# Design review: a minibinder against a Flavobacterium MORN repeat protein

This site asks a binder to solve several chemical problems at once. The target, a MORN repeat protein from Flavobacterium, presents a surface made largely of strands, where aromatic and aliphatic side chains lie among charged ones. A partner has to cover nonpolar surface while compensating the polar groups it takes out of water.

Target sequence: MSLKQSNKNRIDFQNIQFGDLDYGGSRQVLFNGNLFSGYVVYDRHKNGNVEIEIEYKNGSRAGWENRYNINGQLVNSCLTVGQTILEVYKYDDNGNLIEHRKIVEDVYYQEMVTRFQLD

Starting minibinder, 91 residues: MMEILEEAVEKALALAEKHRKAEEPAVITFANGEATVTVRYLPKKNTVLITVYSKHELTRYNYYLDPDYELVPRVDENGLGHVVLRKRPPQ

Predicted complex (target, then binder):
């Protein structure tokens, strides 16, 4: 099964606040005092295009971690829950898929996708 | 696994201390018979990234360094190794 990146809100890293510890031992991500859901942009290319973004759900890492080339094309995408990577996609600079790998076993993958509603 | 996670935390903090005012990220990679670890410090964001590659898992820890928190390696109830944050006591 291939999960599609949805059209979700983006905020830049410098605009977030860190809250209390979450269930996974990381700090909650807040925006304007609220637990944030969406993408936090960690890095941008010199032209302002997104380079690296990480998805949060209710302040905790859950969903996609994406890397883009300077032309805005996806080159790497990881499905994550907390610090655990569930699967990886890699693309060449022309947008062709060159690698897709599930890091974890299928049963665990499906359990995490269901539990954290990553679809 | 606990020993290499402890080493990863030590190296991450040492890398951050040494490169606090650097313009570019600093990186160190090391390994033992259980895993390969890459530690990266991002001075512009005061953030450490610890990536652990082992035969059966790939984990990545991305932590903003805040003096009120410490990085703690631990093993959970299922036997999995983690690096988590712990809030320092207020004193």
């Amino acid at each position: 099964m291939s999960l599609k990146q949805s059209n979700k809100n983006r905020i830049d890293f410098q605009n977030i606040q860190f809250g209390d510890l979450d269930y996974g031992g990381s700090r909650q991500v807040l925006f304007n005092g609220n637990l944030f859901s969406g993408y936090v942009v960690y890095d941008r290319h010199k032209n302002g295009n997104v380079e690296i973004e990480i998805e949060y759900k209710n302040g905790s890492r859950a969903g996609w971690e994406n890397r883009y080339n300077i032309n805005g094309q996806l080159v790497n995408s990881c499905l994550t829950v907390g610090q655990t990577i569930l699967e990886v996609y890699k693309y060449d600079d022309n947008g062709n898929l060159i690698e897709h790998r599930k890091i974890v076993e299928d049963v665990y993958y499906q359990e995490m996708v269901t539990r954290f509603q990553l679809d | 696994m606990m020993e290499i996670l402890e080493e990863a935390v030590e190296k991450a903090l040492a890398l951050a201390e040494k490169h606090r005012k650097a313009e570019e990220p600093a990186v160190i990679t090391f390994a033992n018979g259980e895993a390969t670890v890459t530690v990266r410090y991002l001075p512009k964001k005061n953030t450490v990234l610890i990536t652990v590659y082992s035969k059966h898992e790939l984990t990545r820890y991305n932590y903003y360094l805040d003096p009120d928190y410490e990085l703690v390696p631990r093993v959970d109830e299922n036997g999995l190794g983690h690096v988590v944050l712990r809030k320092r006591p207020p004193q």

All structures and outcomes here come from computational prediction, with no laboratory measurement behind them. Each round edits the current lead, meaning the best design so far, and is compared with it. Edits always refer to binder residues.

## The binder's strands and the target's nonpolar patches

In round 1, Y69→F/L85→I is predicted to bind worse. In the starting design, binder Y69 on strand 5 and L85 on strand 6 both rest against target L21 and R27, and the L85 backbone hydrogen-bonds to that of target G25. The variant has no reliable bound arrangement. Both edits are conservative, removing a hydroxyl and moving a branch point, which suggests a closely fitted patch, though either could be responsible.

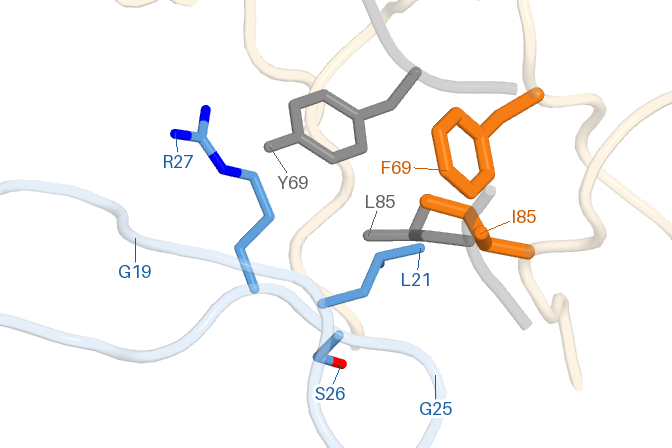
Binder edits L85→I and Y69→F near target L21, G25 and R27, with old side chains in gray, new ones in orange and target residues in blue. The close-ups each come from a single predicted structure, whose polar contacts are dashed; a bond that most other predictions lack is treated as absent in the text.

Round 2 makes R60→I, and the modelled interaction gets weaker. Binder R60, on strand 4, forms a salt bridge with target E65, lies against target I85 and pairs its backbone with target Q83. With isoleucine, the binder cannot be placed with confidence. A short, branched hydrocarbon may suit this partly charged spot poorly.

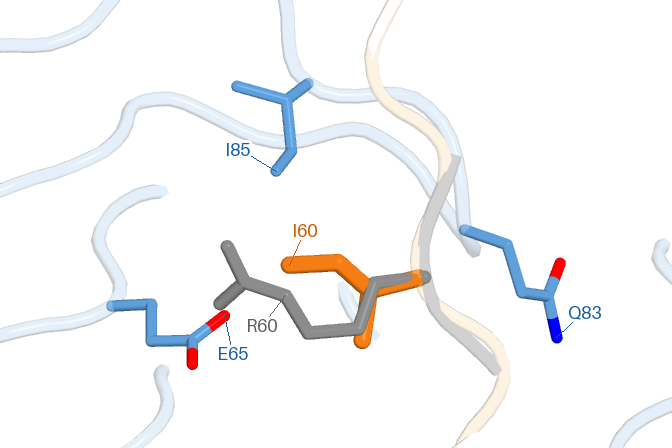
R60→I overlaid on the earlier design's pose, with target E65, Q83 and I85.

Round 3, Y64→R/Y69→R, brings a large predicted loss. Binder Y64 on strand 4 normally covers target F18, while binder Y69 covers target L21 and R27. No dependable complex emerges after the edits. Both put a charge where a ring met nonpolar surface, and the arginine at binder position 69 may also repel target R27.

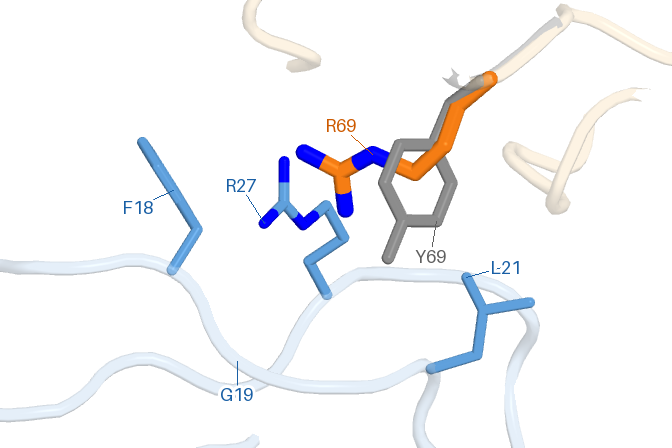
Y69→R superimposed on the earlier pose, beside target F18, L21 and R27.

With L58→P/V84→R in round 4, predicted binding is about the same. Proline at binder position 58, on strand 4, still touches target I85, and arginine at 84, on strand 6, still touches target G25. Such drastic substitutions suggest that these contacts ask little of the side chain. Neither edit is kept.

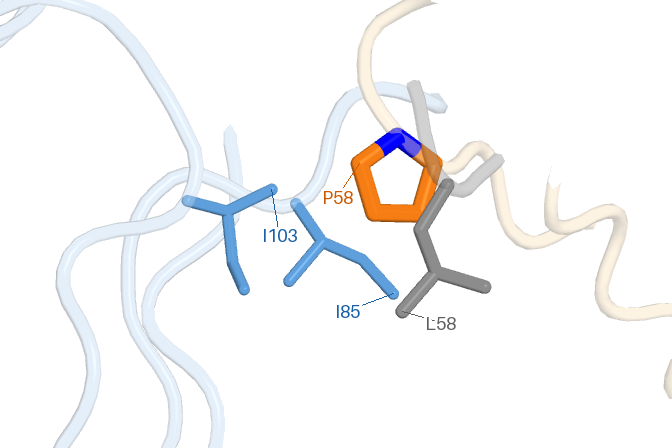
L58→P next to target I85 and I103.

Round 5 tries L58→F/Y69→D, which is predicted to bind worse. The variant's placement is too uncertain to show whether the contacts with target I85, L21 and R27 survive. Since binder position 58 accepts proline, suspicion falls on the aspartate. It could in principle pair with target R27, but it has no ring to cover target L21.

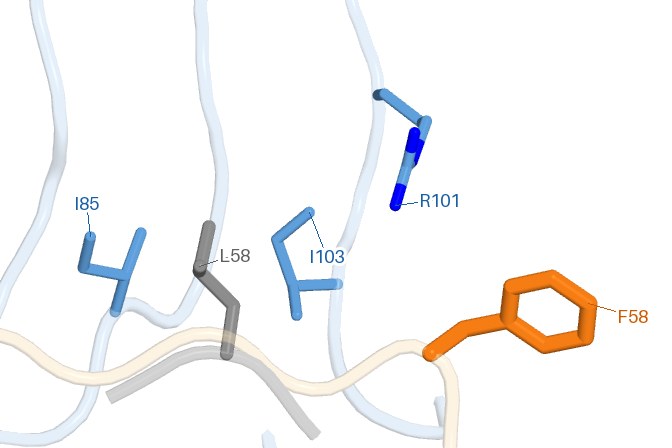
L58→F laid onto the earlier pose, with target I85, R101 and I103.

In round 6, K45→L/L85→H weakens the modelled interaction. Binder K45, in a loop, lies against target F13 and Y42, hydrogen-bonds to the Y42 backbone and forms a salt bridge with target D43. Leucine cannot make that bridge, and histidine at binder position 85 brings a polar ring to target L21. Without a trustworthy bound structure, the two effects cannot be separated.

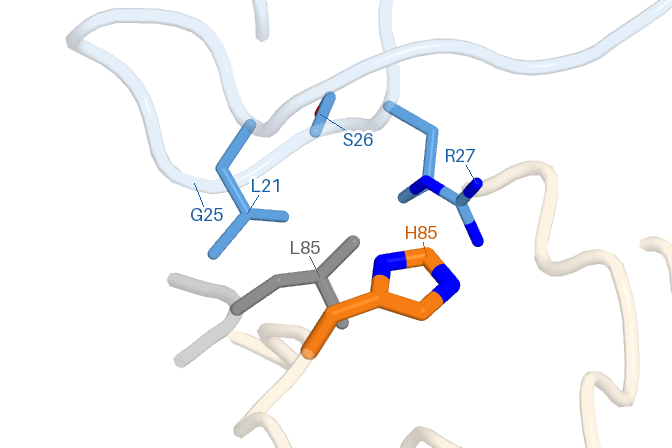
L85→H among target L21, G25, S26 and R27.

Round 7, P73→G/V84→I, gives a predicted loss. Binder P73 on strand 5 has no stable contact with the target, V84 touches target G25, and the variant does not dock convincingly. The contacts do not explain the result, although trading rigid proline for flexible glycine might loosen the binder's own fold. The starting design remains the current lead.

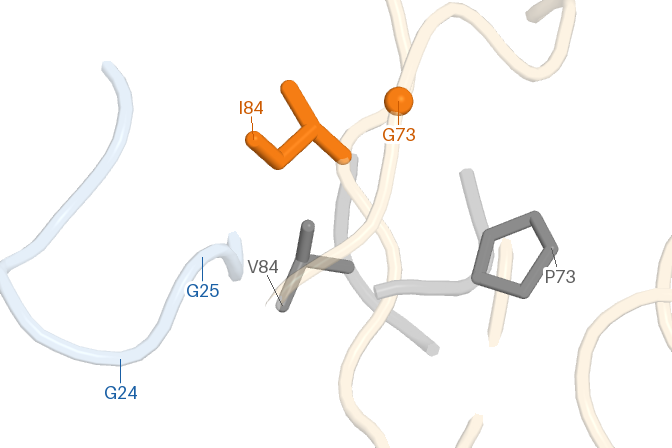
V84→I and P73→G overlaid on the earlier pose, with target G24 and G25.

## Around target Q83

Round 8 makes Y61→A, and the design is predicted to bind far better. Binder position 61, on strand 4, touches target Q83 with either side chain, while nearby binder Y63 gains a hydrogen bond to target S26. The likely reading is that tyrosine crowds this spot and a methyl group lets the strand settle against the target. This variant becomes the current lead.

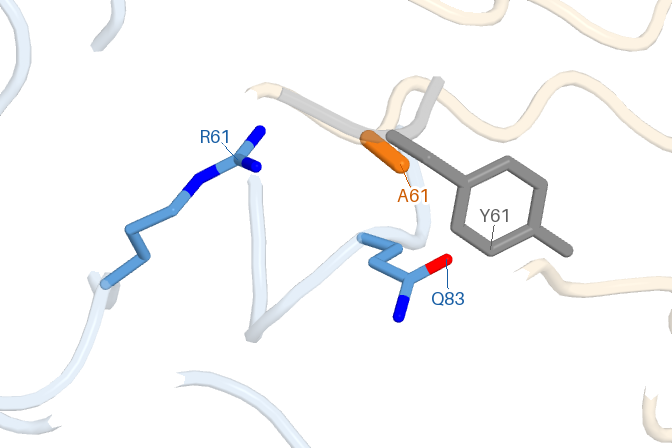
Y61→A beside target R61 and Q83.

In round 9, L42→R/V84→T leaves the modelled interaction essentially unchanged. Binder L42 on strand 2 has no lasting target contact, whereas arginine forms a salt bridge with target D43. Threonine at 84 keeps the contact with target G25. Elsewhere, binder T47 meets target F13, but binder V83 loses a backbone hydrogen bond to target Q83. These changes may offset each other, and the edits are not carried forward.

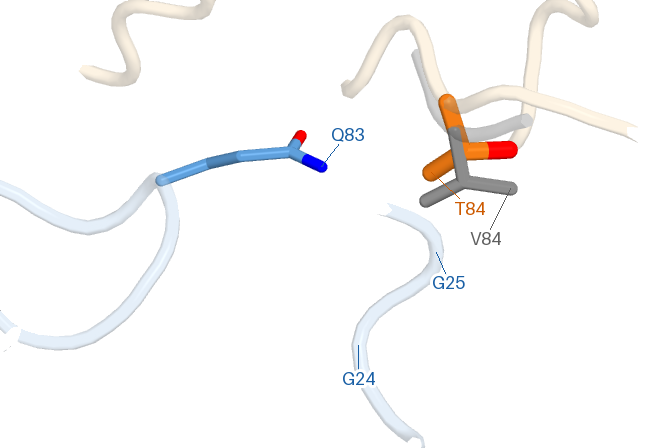
V84→T with target G24, G25 and Q83.

Round 10, R60→Q, makes no appreciable difference to predicted binding. Glutamine keeps the backbone hydrogen bonds with target R61 and Q83, but gives up the salt bridge with target E65 and the contact with target I85. The positive charge therefore appears dispensable. The current lead retains arginine.

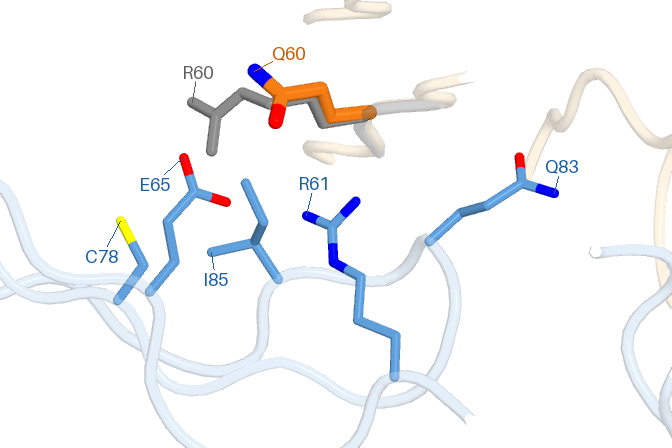
R60→Q among target R61, E65, Q83 and I85.

Round 11 tries R60→T, and the result is a predicted loss. Threonine keeps the same backbone bonds and still touches target I85. It loses the bridge to target E65, but so does glutamine, so that alone is no explanation. Threonine and isoleucine both branch next to the backbone, and both fare worse. The position seems to prefer a longer, flexible side chain with a polar end.

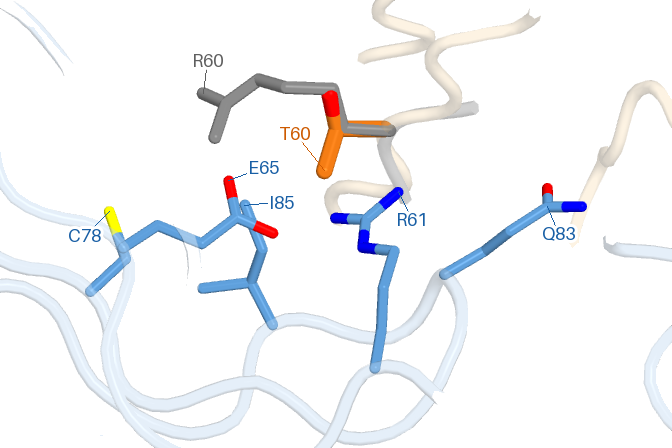
R60→T among target R61, E65, Q83 and I85.

## Binder strand 2 and the region of target Y42 and R67

In round 12, R40→E/K45→T makes the modelled interaction much stronger. Binder R40 on strand 2 has no steady partner, while glutamate forms a salt bridge with target R67, plausibly replacing repulsion with attraction. Threonine at binder position 45 loses the bridge to target D43, keeps the contact with target F13 and the bond to the target Y42 backbone, and adds packing against Y42.

Nearby, binder L42 now meets target Y42 and I52, and binder K44 hydrogen-bonds to the backbone of target R44. The whole region seems to seat more closely, though neither edit can be credited alone. Both join Y61→A in the current lead.

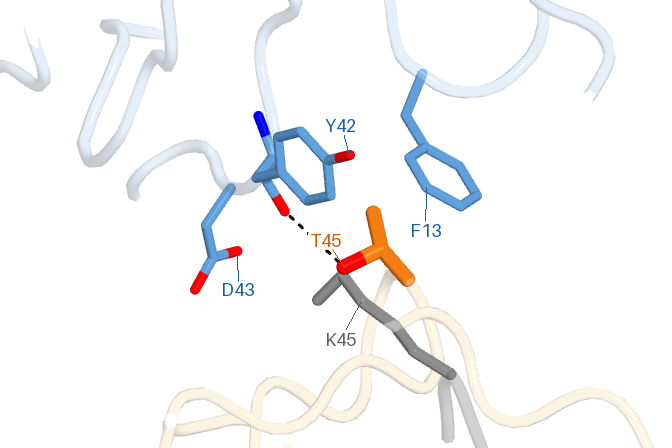
K45→T beside target F13, Y42 and D43.

Round 13, E40→K/L42→F, is predicted to bind far worse. Lysine loses the bridge to target R67. Phenylalanine only grazes target D43 and I52, where leucine fitted against target Y42 and I52. Binder T45 lets go of target Y42, and binder K44 trades its bond to target R44 for a bridge to target D43. A new contact between binder T47 and target F13 does not compensate. Reversed charge, excess bulk or both may be displacing this region.

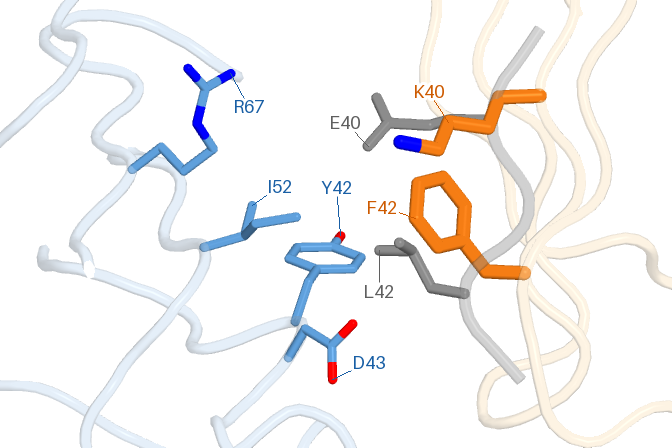
L42→F and E40→K with target Y42, D43, I52 and R67.

E40→M/L85→K, in round 14, also produces a large predicted loss. Methionine touches target R67 but cannot pair with its charge. Lysine at binder position 85 keeps the backbone bond to target G25 while losing leucine's packing against target L21 and R27, so backbone pairing alone may be insufficient there. Binder L42 also parts from target Y42, and binder Y63 loses its bond to target S26. Either edit could account for much of the loss.

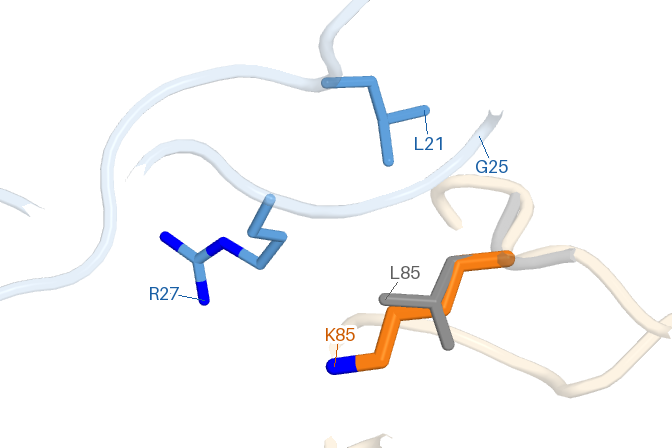
L85→K near target L21, G25 and R27.

## Along binder strand 4

Round 15 makes E24→M/L58→Y, and predicted binding holds level. Methionine removes a salt bridge between a binder loop and target K46. Tyrosine does what leucine does in the current lead, pairing its backbone with target I85 and resting on target I85 and I103. Binder K44 gains a bridge to target D43, while binder L42, T59 and R60 lose interactions with target Y42, Q83 and R61, respectively. Position 58 again looks permissive, and the current lead stands.

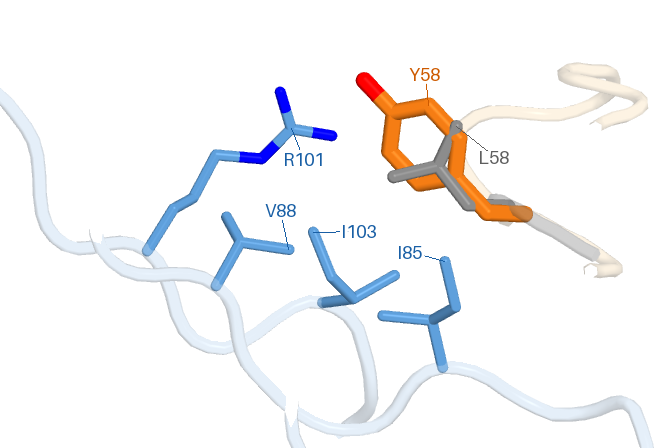
L58→Y with target I85, V88, R101 and I103.

Round 16, E57→G/Y63→H, gives a predicted gain. Binder position 57 only brushes target I103, before and after. Histidine at 63 stays against target S26 but lacks tyrosine's hydrogen bonds to target S26 and Q83, so the contacts do not explain the improvement. A smaller ring may fit more easily, or glycine may relax the strand. The bond to target S26 seen in round 8 is evidently not essential. Both edits enter the current lead.

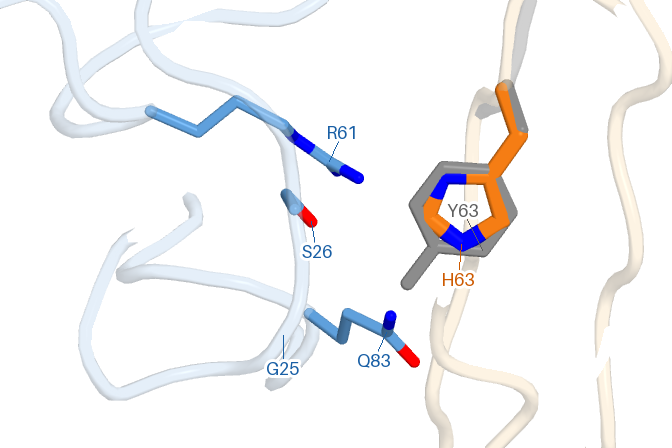
Y63→H beside target G25, S26, R61 and Q83.

In round 17, R60→Q/H82→E leaves the modelled interaction about as strong as before. Glutamine keeps the backbone pairing with target Q83 and hydrogen-bonds to target R61. It loses arginine's contacts with target E65 and I85, but also removes a positive charge close to target R67, which may balance the cost. On strand 6, glutamate scarcely reaches target Q83, to which binder H82 was hydrogen-bonded. The bridge from binder E24 to target K46 also disappears. Neither edit is kept.

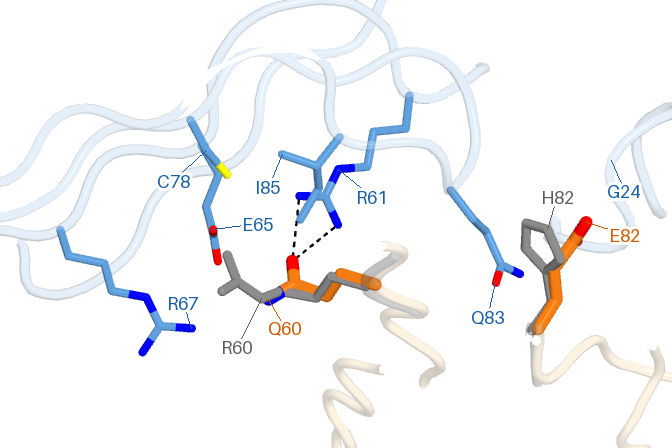
R60→Q and H82→E with target R61, E65, R67, Q83 and I85.

Round 18 tries H56→Y/Y64→V, with no clear change in predicted binding. Binder loop position 56 makes no stable target contact with either residue. Valine at 64 touches target F13 and F18 just as tyrosine does, suggesting that nonpolar surface matters more here than an aromatic ring. Binder E24 again loses its bridge to target K46, and the current lead is unchanged.

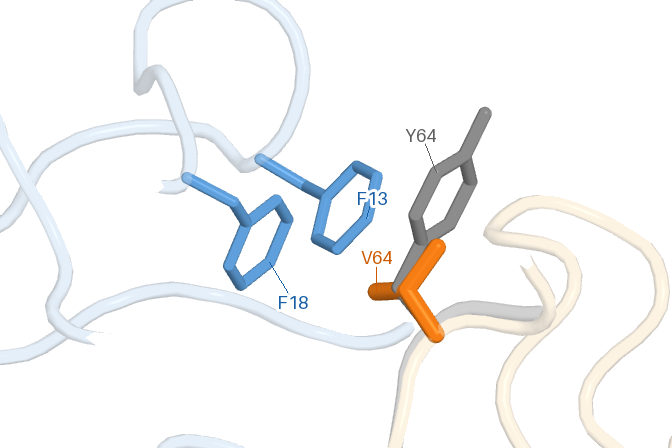
Y64→V against target F13 and F18.

## The whole interface

The best design is the one from round 16. It carries R40→E/K45→T/E57→G/Y61→A/Y63→H and is predicted to bind far better than the start, with a confidently modelled interface.

Final sequence: MMEILEEAVEKALALAEKHRKAEEPAVITFANGEATVTVEYLPKTNTVLITVYSKHGLTRANHYLDPDYELVPRVDENGLGHVVLRKRPPQ

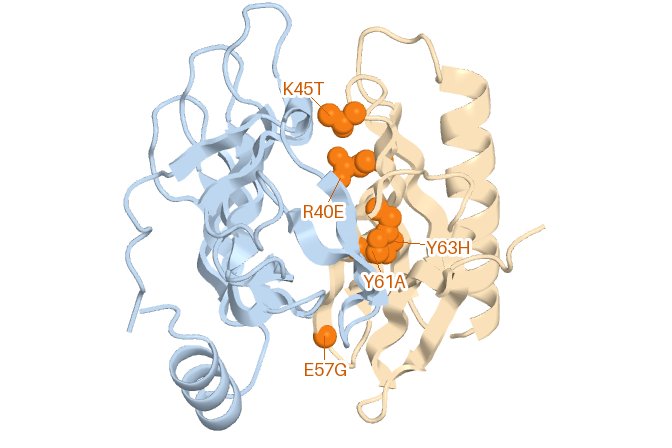
The whole final complex, with the target in pale blue, the binder in pale orange and side chains that differ from the start as orange spheres.

The predictions favor a binder whose backbone pairs with the target: binder positions 58 and 60 with target I85 and Q83, and binder position 85 with target G25. Along strand 4, they favor a small residue at 61 and a long polar one, arginine or glutamine, at 60. Histidine at 63 and glycine at 57 are supported only as a pair. Binder N62 hydrogen-bonds to target Y42, Y56 and R61 and looks central, although no round tests it.

The nonpolar patches are best served by binder Y69 and L85 over target L21 and R27, with binder D66 pairing with that arginine, and by a hydrophobic side chain at binder position 64 over target F13 and F18. Every variant that alters 69 or 85 is predicted to bind worse, though each contains a second edit. Around strand 2, the favored combination is glutamate at binder position 40 facing target R67, leucine at 42 against target Y42 and I52, and threonine at 45 against target F13 and Y42.

On the binder, the predictions argue directly against tyrosine at 61 and against threonine or isoleucine at 60. Paired edits also caution against a positive or neutral residue at 40, a large ring at 42, glycine at 73, and charges at 64, 69 or 85. Binder positions 24, 56, 58, 82 and 84 appear to leave the most room for variation.